# Designing an antibody against a Bradyrhizobium DUF1127 domain-containing protein

Target: MSSAIELIVDGYARLKDRQSLEELRMHRRRLAVDLKARTGFDCRWSIAQVEQDIAVIEAGLETLSSPADRGQLPSQPIRRFAARA

Starting heavy (HC) and light (LC) chains, each numbered sequentially: VH: EVQLVESGGDLVKPGGSLKLSCAASGFDFDLYFMSWVRQTPDKRLEWVATILIDSPSKYYPDTVKGRFTISRDNAKNTLYLQMSSLKSEDTAMYYCTRNLFDDLGITRFLDYWGQGTSVTVSS VL: NIMMTQSPSSLAVSAGEKVTMNCKSSQSLFSEEYNANYLAWYQQKPGQSPKLLIYWASTRASGVPDRFTGSGSGTDFTLTISSVQTEDLAVYYCHQVKSYHNRTFGGGTKLEIK

A model of the two together, with the target as the first chain:
């Protein structure tokens, strides 16, 4: 049984709708950043669930690995939280 | 202390099946993506499977897709690899691995590896 | 598939010497979204399981000594050991995780201590 996020990602991938997948990824990344910024509660379970969604979205985006020349702009810049520059 | 203990490796004939287990302890297993990586006799490492937290999302390379199934039982803190249609090329040490989950999030990198369980596929 | 090529396949050095080993990928491992590279280095000492040394190409994993440095970007990556210790005898592997469906390792570089 596919999860809800898997069904949504599969739908957008079948439509080759990269923009919707990138917007969904951006939304989830912002949520993960917000959860990681909280103090006072252990949010690791919630963070893990959001990270799972991101993993599904990124795997789906990979199935579109040759993005069309649709004039699509890159994703909005995000705050990098995983890099240890 | 994080521990990953693999079991179930055996000598099997080509075409056979085998189910590997990995007992996890020392961490909250149901928060972590888990993977299997194998090391062939020539010491090459090959990623075999990754499973996310809620089991439906599983990823495999083409070399094992359709023959191997990763699964997990979060109530038992146990990761599984069901192998079928085994070939001599599947002979390897099989490692249970955990995806790194640090303060910045879950990554695709593998931070803890078990000691491995040996699978030999030979006539 | 992203092919990973390591060089040299083996080398031997004296304790205290600087060691450099290389890893090349057939495609860029750079992530614009994370502004970083999907590359890790693993150490496997004789009789042991692999151990994570470096992730995101240049970030040392917890407990890894400062003498280990990862560098590079795109398709060319380097692991440097600034002053080799006897306990550094191992095979070193690079690993790319940019491809979610085909994560691949390099063939390894065997380091021996004279």
């Amino acid at each position: 049984m596919s999860s809800a996020i898997e069904l949504i990602v599969d739908g957008y991938a079948r439509l080759k709708d990269r923009q919707s997948l990138e917007e969904l990824r951006m939304h989830r990344r912002r949520l993960a950043v917000d959860l990681k910024a909280r103090t006072g509660f252990d949010c690791r379970w919630s963070i893990a669930q959001v990270e799972q969604d991101i993993a599904v979205i990124e795997a789906g985006l990979e199935t579109l690995s040759s993005p069309a020349d649709r004039g699509q702009l890159p994703s909005q810049p995000i705050r990098r939280f995983a890099a240890r520059a | 202390e994080v521990q990953l203990v693999e079991s179930g490796g055996d000598l099997v004939k080509p075409g056979g099946s085998l189910k590997l287990s990995c007992a996890a302890s020392g961490f909250d297993f149901d928060l972590y993506f888990m993977s299997w990586v194998r090391q062939t006799p020539d010491k090459r490492l090959e990623w075999v499977a990754t499973i996310l937290i809620d089991s439906p999302s599983k990823y495999y390379p083409d070399t094992v897709k359709g023959r191997f199934t990763i699964s997990r039982d979060n109530a038992k803190n146990t990761l599984y690899l069901q192998m079928s249609s085994l070939k001599s090329e599947d002979t390897a040490m099989y490692y249970c691995t955990r995806n790194l989950f640090d303060d910045l999030g879950i990554t695709r990198f593998l931070d803890y590896w078990g000691q491995g369980t040996s699978v030999t596929v030979s006539s | 598939n992203i092919m990973m090529t390591q060089s040299p396949s083996s080398l031997a050095v004296s304790a205290g010497e600087k060691v450099t080993m290389n890893c090349k990928s057939s495609q860029s491992l750079f992530s614009e979204e994370y502004n970083a590279n999907y590359l890790a280095w693993y150490q496997q000492k004789p009789g042991q399981s692999p151990k994570l040394l470096i992730y995101w190409a240049s970030t040392r994993a917890s407990g890894v000594p400062d003498r280990f440095t990862g560098s590079g970007s795109g398709t060319d990556f380097t692991l440097t050991i600034s002053s080799v210790q006897t306990e550094d005898l191992a095979v070193y592997y690079c690993h790319q995780v940019k491809s979610y469906h085909n994560r691949t390792f390099g063939g390894g570089t065997k380091l021996e201590i004279k």

All structures and outcomes here are computed predictions, judged at the interface, rather than measurements.

## Trial 1

Q: LC Glu33 lies against target Arg25 and Arg29, salt-bridging Arg25. LC Tyr100 rests on target Ala55 and Ala59. What follows from LC Glu33 to Tyr with LC Tyr100 to Ala?

A: The variant ranks far lower, so the start remains the template. The pose shifts, and LC Tyr33 meets target Arg29 and Ile78. Losing both the salt bridge and the ring covering the alanines probably explains the drop.

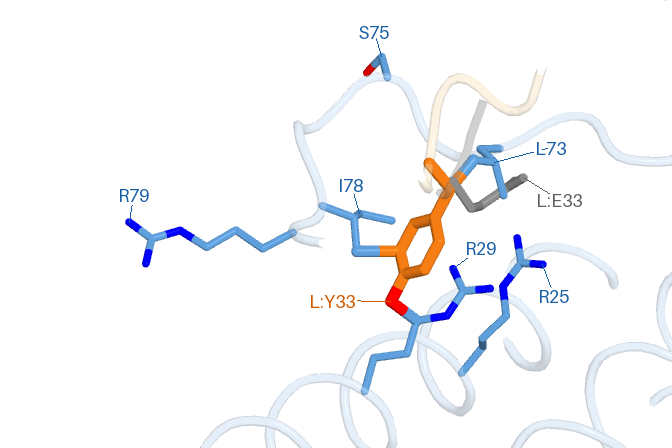
LC Glu33 to Tyr near target Arg25, Arg29 and Ile78, with the old side chain gray, the new orange and the target blue. Dashes in these pictures mark polar contacts in a single prediction; the description keeps to bonds found in a majority of the models.

## Trial 2

Q: HC Pro56 grazes the target's N-terminus, HC Arg108 pairs with target Glu58, and LC Asn35 has no steady contact. How do HC Pro56 to Asn, HC Arg108 to Ser and LC Asn35 to Arg fare?

A: They underperform badly in silico, yielding no reliable pose. Serine cannot replace the salt bridge, one plausible cause.

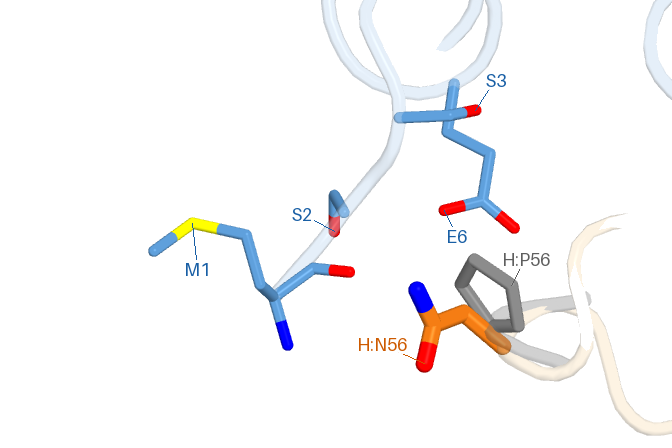
HC Pro56 to Asn, overlaid on the template's pose, near target Met1, Ser3 and Glu6.

## Trial 3

Q: HC Tyr32 hydrogen-bonds to target Arg44, HC Tyr59 covers target Ala59, and HC Leu104's backbone bonds to target Lys36. What about HC Tyr32 to Gly, HC Tyr59 to Asp and HC Leu104 to Asp?

A: A much weaker binder is expected, and its placement is uncertain. Removing two rings and putting charge against an alanine may both contribute.

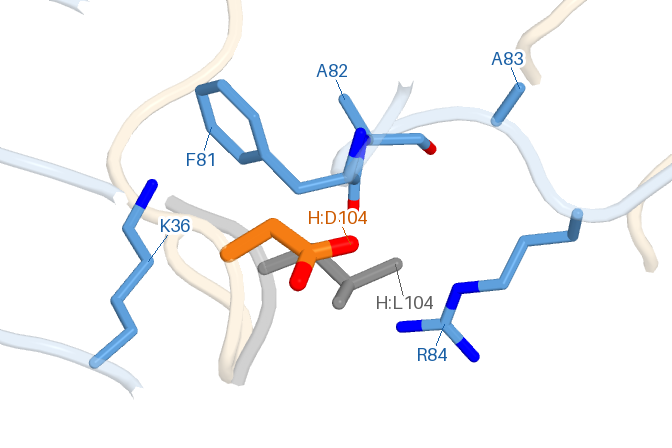
HC Leu104 to Asp, overlaid on the template's pose, near target Lys36 and Phe81.

## Trial 4

Q: HC Ile53 touches target Ala48 and Gln52, HC Ile106 touches target Ala48 and Glu51, and LC Tyr34 hydrogen-bonds to target Arg29 and Glu58. What do HC Ile53 to Leu, HC Ile106 to Pro and LC Tyr34 to Phe do?

A: The variant ranks higher, and all three mutations enter the template. HC Leu53 additionally reaches target Gln49, HC Pro106 keeps the old contacts, and LC Phe34 stays on target Arg29 without hydrogen bonds.

Elsewhere, HC Asp28 pairs with target Arg44 as HC Tyr32 lets go, and LC Tyr100 bonds to target Glu58. These gains, perhaps with a stiffer loop from proline, may outweigh the losses.

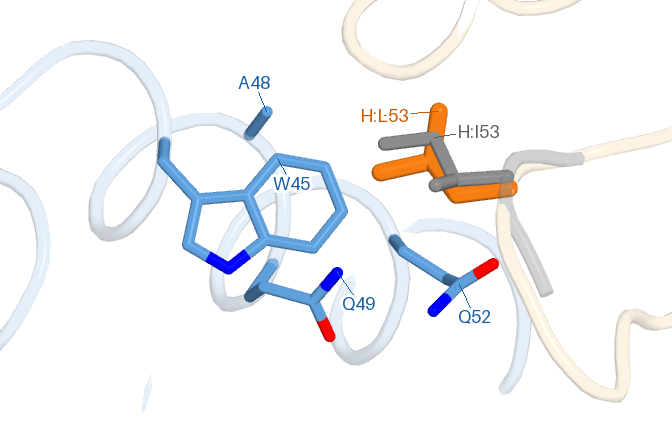
HC Ile53 to Leu near target Ala48, Gln49 and Gln52.

## Trial 5

Q: HC Asp54 brushes target Gln52, HC Leu104 contacts target Lys36, and LC Ser99 hydrogen-bonds to target Glu62. How do HC Asp54 to Ser, HC Leu104 to Ile and LC Ser99 to Gly compare?

A: This combination underperforms the template in silico. HC Ser54 gains a backbone bond to target Gln52, and HC Ile104 holds target Lys36. However, LC Gly99 has no hydroxyl for target Glu62, and HC Asp28 loses its salt bridge; either could be costly.

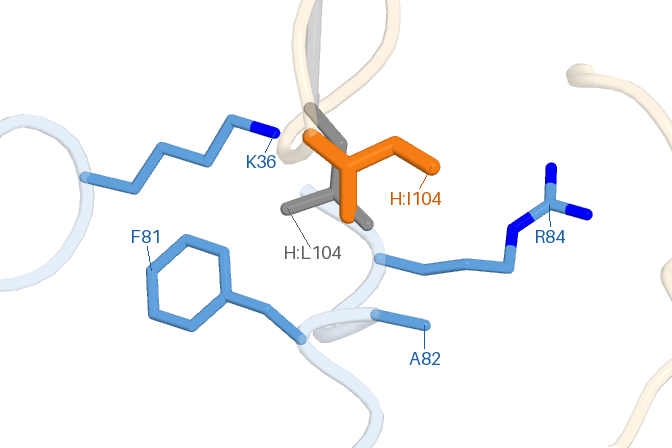
HC Leu104 to Ile near target Lys36 and Phe81.

## Trial 6

Q: HC Lys58 makes no lasting contact, and LC His101 sits on target Ala59. What comes of HC Lys58 to Thr with LC His101 to Tyr?

A: The result is expected to be a stronger binder and becomes the template. In a shifted pose, LC Tyr101 spans target Ala59, Glu62 and Thr63. The larger ring is the likelier contributor, though HC Thr58, still out of contact, could act indirectly.

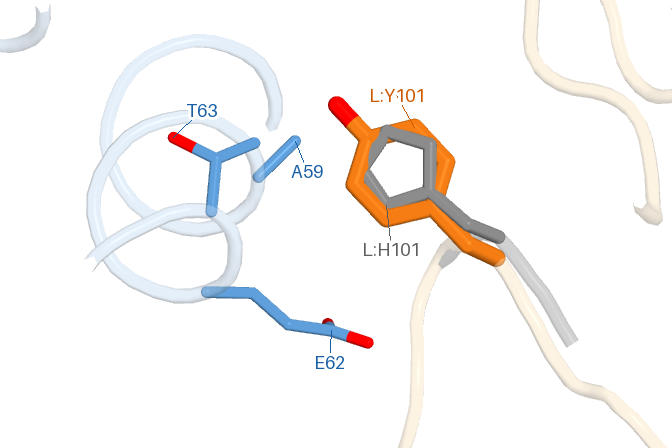
LC His101 to Tyr near target Ala59, Glu62 and Thr63.

## Trial 7

Q: HC Phe33 lies on target Gln52, HC Tyr59 on target Ala59, and HC Pro106 on target Ala48 and Glu51. How do HC Phe33 to His, HC Tyr59 to Val and HC Pro106 to Val fare?

A: They rank far lower, with no dependable pose. Shrinking two aromatic side chains may leave the target helix poorly covered.

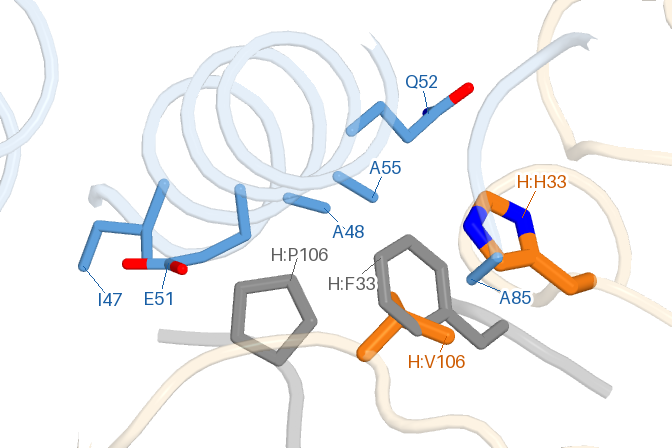
HC Pro106 to Val and HC Phe33 to His near target Ala48, Glu51 and Gln52.

## Trial 8

Q: LC Phe34 leans on target Arg29. LC Tyr100 covers target Ala55, Glu58 and Ala59, bonding to Glu58 and, through its backbone, Glu62. What about LC Phe34 to Met with LC Tyr100 to Lys?

A: Predicted binding is much weaker, and the complex cannot be modelled with confidence. Flexible chains probably substitute poorly for flat rings, even with lysine near glutamates.

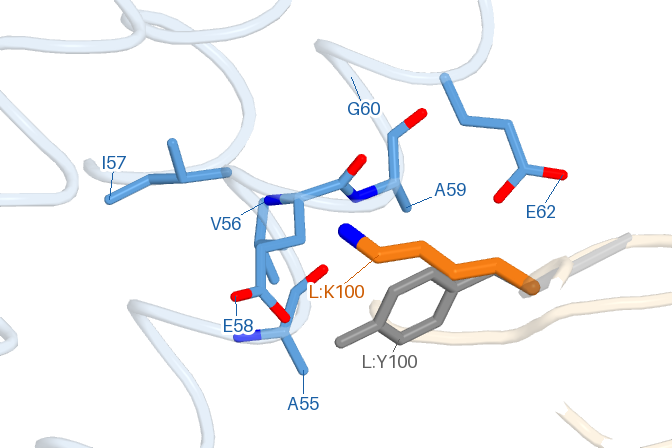
LC Tyr100 to Lys, overlaid on the template's pose, near target Ala55, Glu58 and Ala59.

## Trial 9

Q: HC Leu52 touches target Gln52 and Ala55, while HC Pro106 touches target Ala48 and Glu51. What follows from HC Leu52 to Tyr with HC Pro106 to Trp?

A: The pair underperforms heavily in silico. HC Tyr52 adds target Val56, while HC Trp106 trades target Ala48 for Ala55 and bonds to Glu51's backbone. The contacts offer no clear explanation, though crowding is possible.

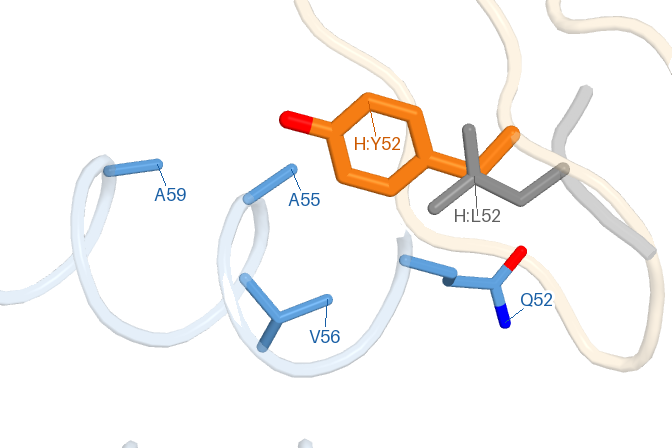
HC Leu52 to Tyr near target Gln52, Ala55 and Val56.

## Trial 10

Q: HC Leu31 contacts target Arg44 and Trp45; LC Tyr100 and LC Tyr101 cover the target helix between Ala55 and Thr63. How do HC Leu31 to Val, LC Tyr100 to Arg and LC Tyr101 to Phe compare?

A: The variant ranks far lower, although LC Arg100 salt-bridges target Glu58 and LC Phe101 preserves its contacts. The shorter HC Val31 loses target Arg44. Alongside trials 1 and 8, this suggests that LC position 100 needs its ring more than a charge.

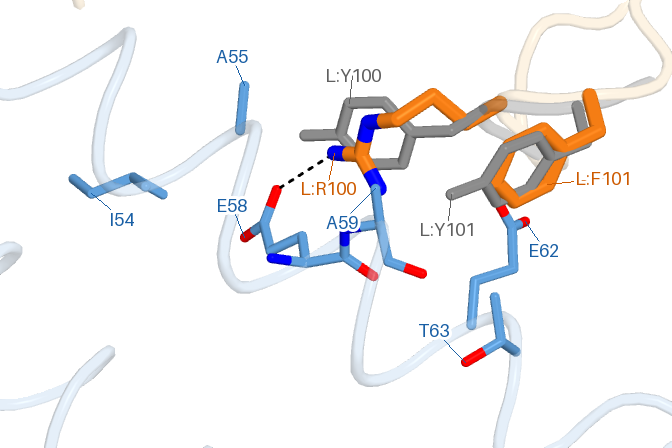
LC Tyr100 to Arg and LC Tyr101 to Phe near target Glu58, Ala59 and Glu62.

## Trial 11

Q: HC Pro56 touches target Met1, HC Ser57 hydrogen-bonds to target Glu6, and LC Phe34 rests on target Arg29. What do HC Pro56 to Leu, HC Ser57 to Val and LC Phe34 to Gly do?

A: A far weaker binder is expected. The pose moves, with HC Leu56 still on target Met1. HC Val57 meets target Glu6 and Val56 without hydrogen bonding, and LC Gly34 loses contact. The missing hydroxyl and ring are likely causes.

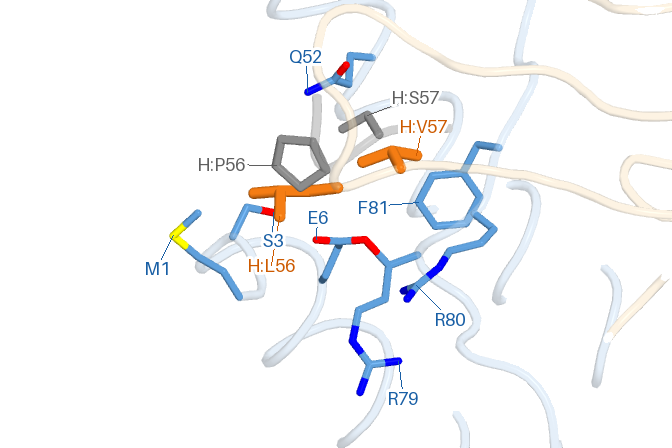
HC Ser57 to Val and HC Pro56 to Leu near target Met1 and Glu6.

## Trial 12

Q: HC Phe33 and HC Leu52 both press on target Gln52, the latter also on target Ala55. What about HC Phe33 to Leu with HC Leu52 to Asn?

A: The design ranks much lower. HC Leu33 falls out of steady contact, and HC Asn52 keeps only target Gln52. Reduced nonpolar coverage probably hurts.

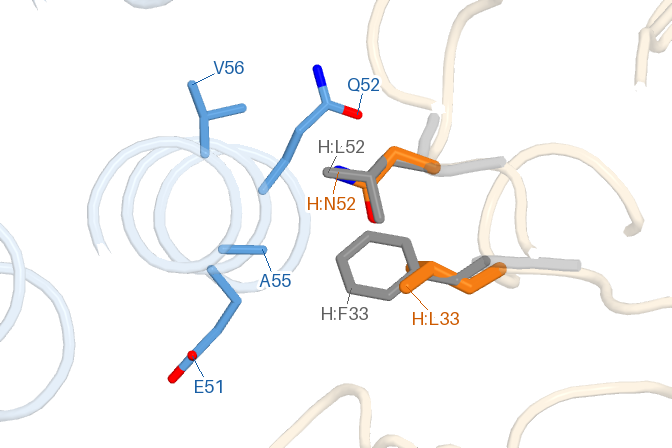
HC Leu52 to Asn and HC Phe33 to Leu near target Gln52 and Ala55.

## Trial 13

Q: HC Leu52 contacts target Gln52 and Ala55. LC Glu33 salt-bridges target Arg25 and Arg29 but lies near target Glu58. How do HC Leu52 to Asn and LC Glu33 to Arg fare?

A: They underperform severely in silico, without a trustworthy pose. The target's arginines probably repel LC Arg33, although HC Asn52 also featured in the previous large drop.

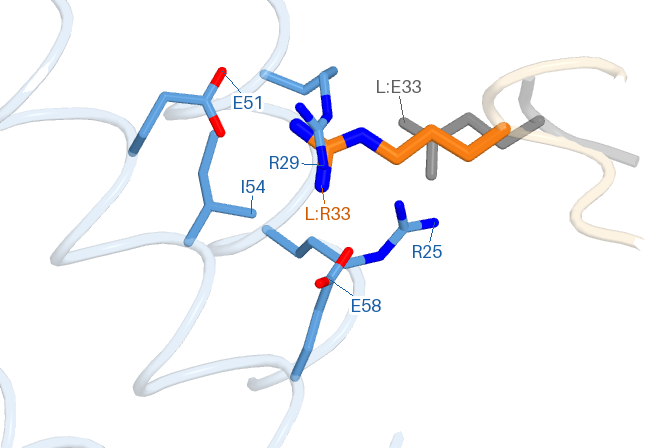
LC Glu33 to Arg, overlaid on the template's pose, near target Arg25, Arg29 and Glu58.

## Trial 14

Q: HC Tyr59 covers target Ala59, and LC Ser99 bonds to target Glu62. What comes of HC Tyr59 to His with LC Ser99 to Ala?

A: The variant ranks far lower. HC His59 retains its contact, but LC Ala99 has none, and LC Tyr100's bond to target Glu58 disappears. As in trial 5, losing the serine hydroxyl may matter.

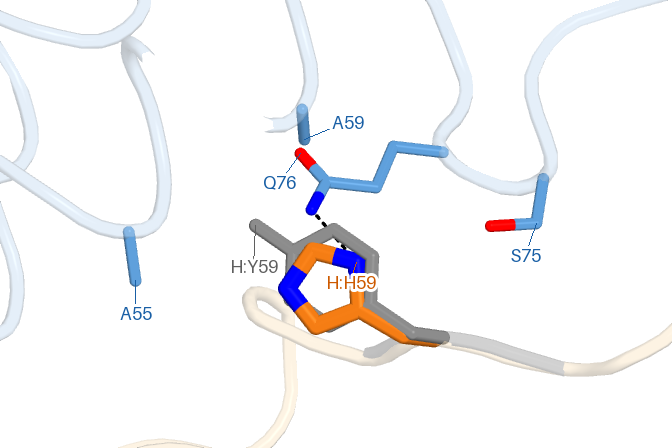
HC Tyr59 to His near target Ala55 and Ala59, with the template overlaid on the new pose.

## Trial 15

Q: HC Phe101 lies on target Arg44, and LC Glu33 pairs with target Arg25 and Arg29 close to target Glu58. What follows from HC Phe101 to Arg with LC Glu33 to Asp?

A: The pair outperforms the template in silico and is carried forward. HC Arg101 forms a salt bridge with target Glu51. The shorter LC Asp33 keeps both arginines while clearing target Glu58. HC Asp54 also gains target Trp45 and Gln49, though some leucine packing is lost. Better charge matching probably helps, but neither mutation is tested alone.

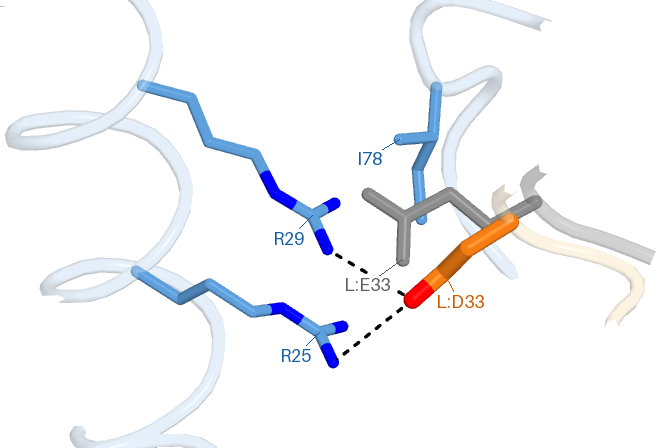
LC Glu33 to Asp near target Arg25 and Arg29, with the previous template overlaid on the new pose.

## Trial 16

Q: HC Pro56 now skims target Glu6, and LC Phe34 skims target Arg29, Glu58 and Arg80. How do HC Pro56 to Gly and LC Phe34 to Tyr compare?

A: The variant ranks about level, and the template stays. HC Gly56 remains peripheral, while LC Tyr34 packs against target Arg29 and hydrogen-bonds to target Glu58. The pose shifts and HC Asp54 loses its recent contacts, so gains and losses may cancel.

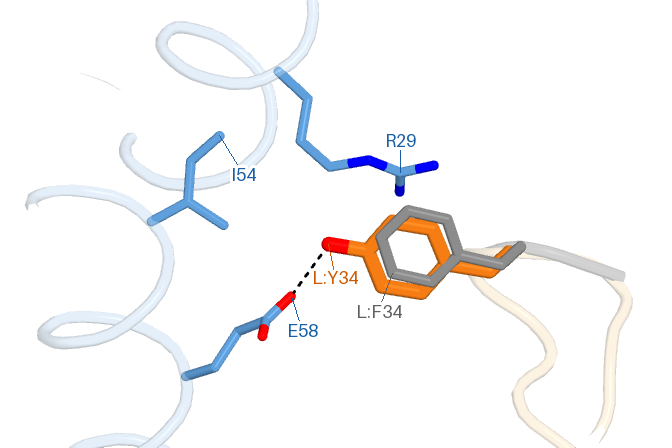
LC Phe34 to Tyr near target Arg29 and Glu58, with the template overlaid on the new pose.

## What the target wants

The best design comes from trial 15 and ranks far higher than the start, with a confidently predicted interface: VH: EVQLVESGGDLVKPGGSLKLSCAASGFDFDLYFMSWVRQTPDKRLEWVATILLDSPSTYYPDTVKGRFTISRDNAKNTLYLQMSSLKSEDTAMYYCTRNLRDDLGPTRFLDYWGQGTSVTVSS VL: NIMMTQSPSSLAVSAGEKVTMNCKSSQSLFSEDFNANYLAWYQQKPGQSPKLLIYWASTRASGVPDRFTGSGSGTDFTLTISSVQTEDLAVYYCHQVKSYYNRTFGGGTKLEIK

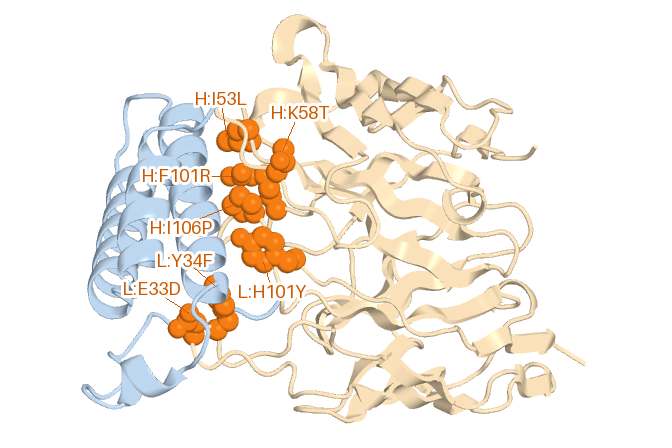
The final complex, with the target pale blue, the binder pale orange and side chains differing from the start as orange spheres.

The predictions favor matched charges: HC Asp28 for target Arg44, LC Asp33 for target Arg25 and Arg29, HC Arg101 for target Glu51, and HC Arg108 for target Glu58. Serine hydroxyls at HC 57 and LC 99 suit target Glu6 and Glu62.

Along the target helix from Trp45 to Thr63, they favor leucines at HC 31, 52 and 53, compact proline at HC 106, and rings at HC Phe33, HC Tyr59, LC Tyr100 and LC Tyr101. Either Phe or Tyr appears acceptable at LC 34.

They disfavor shrinking those rings or swapping them for charged side chains, removing the serine hydroxyls, losing the acid at LC 33, and enlarging HC 52 and 106 together. Because every trial combines mutations, each single-position preference remains an inference.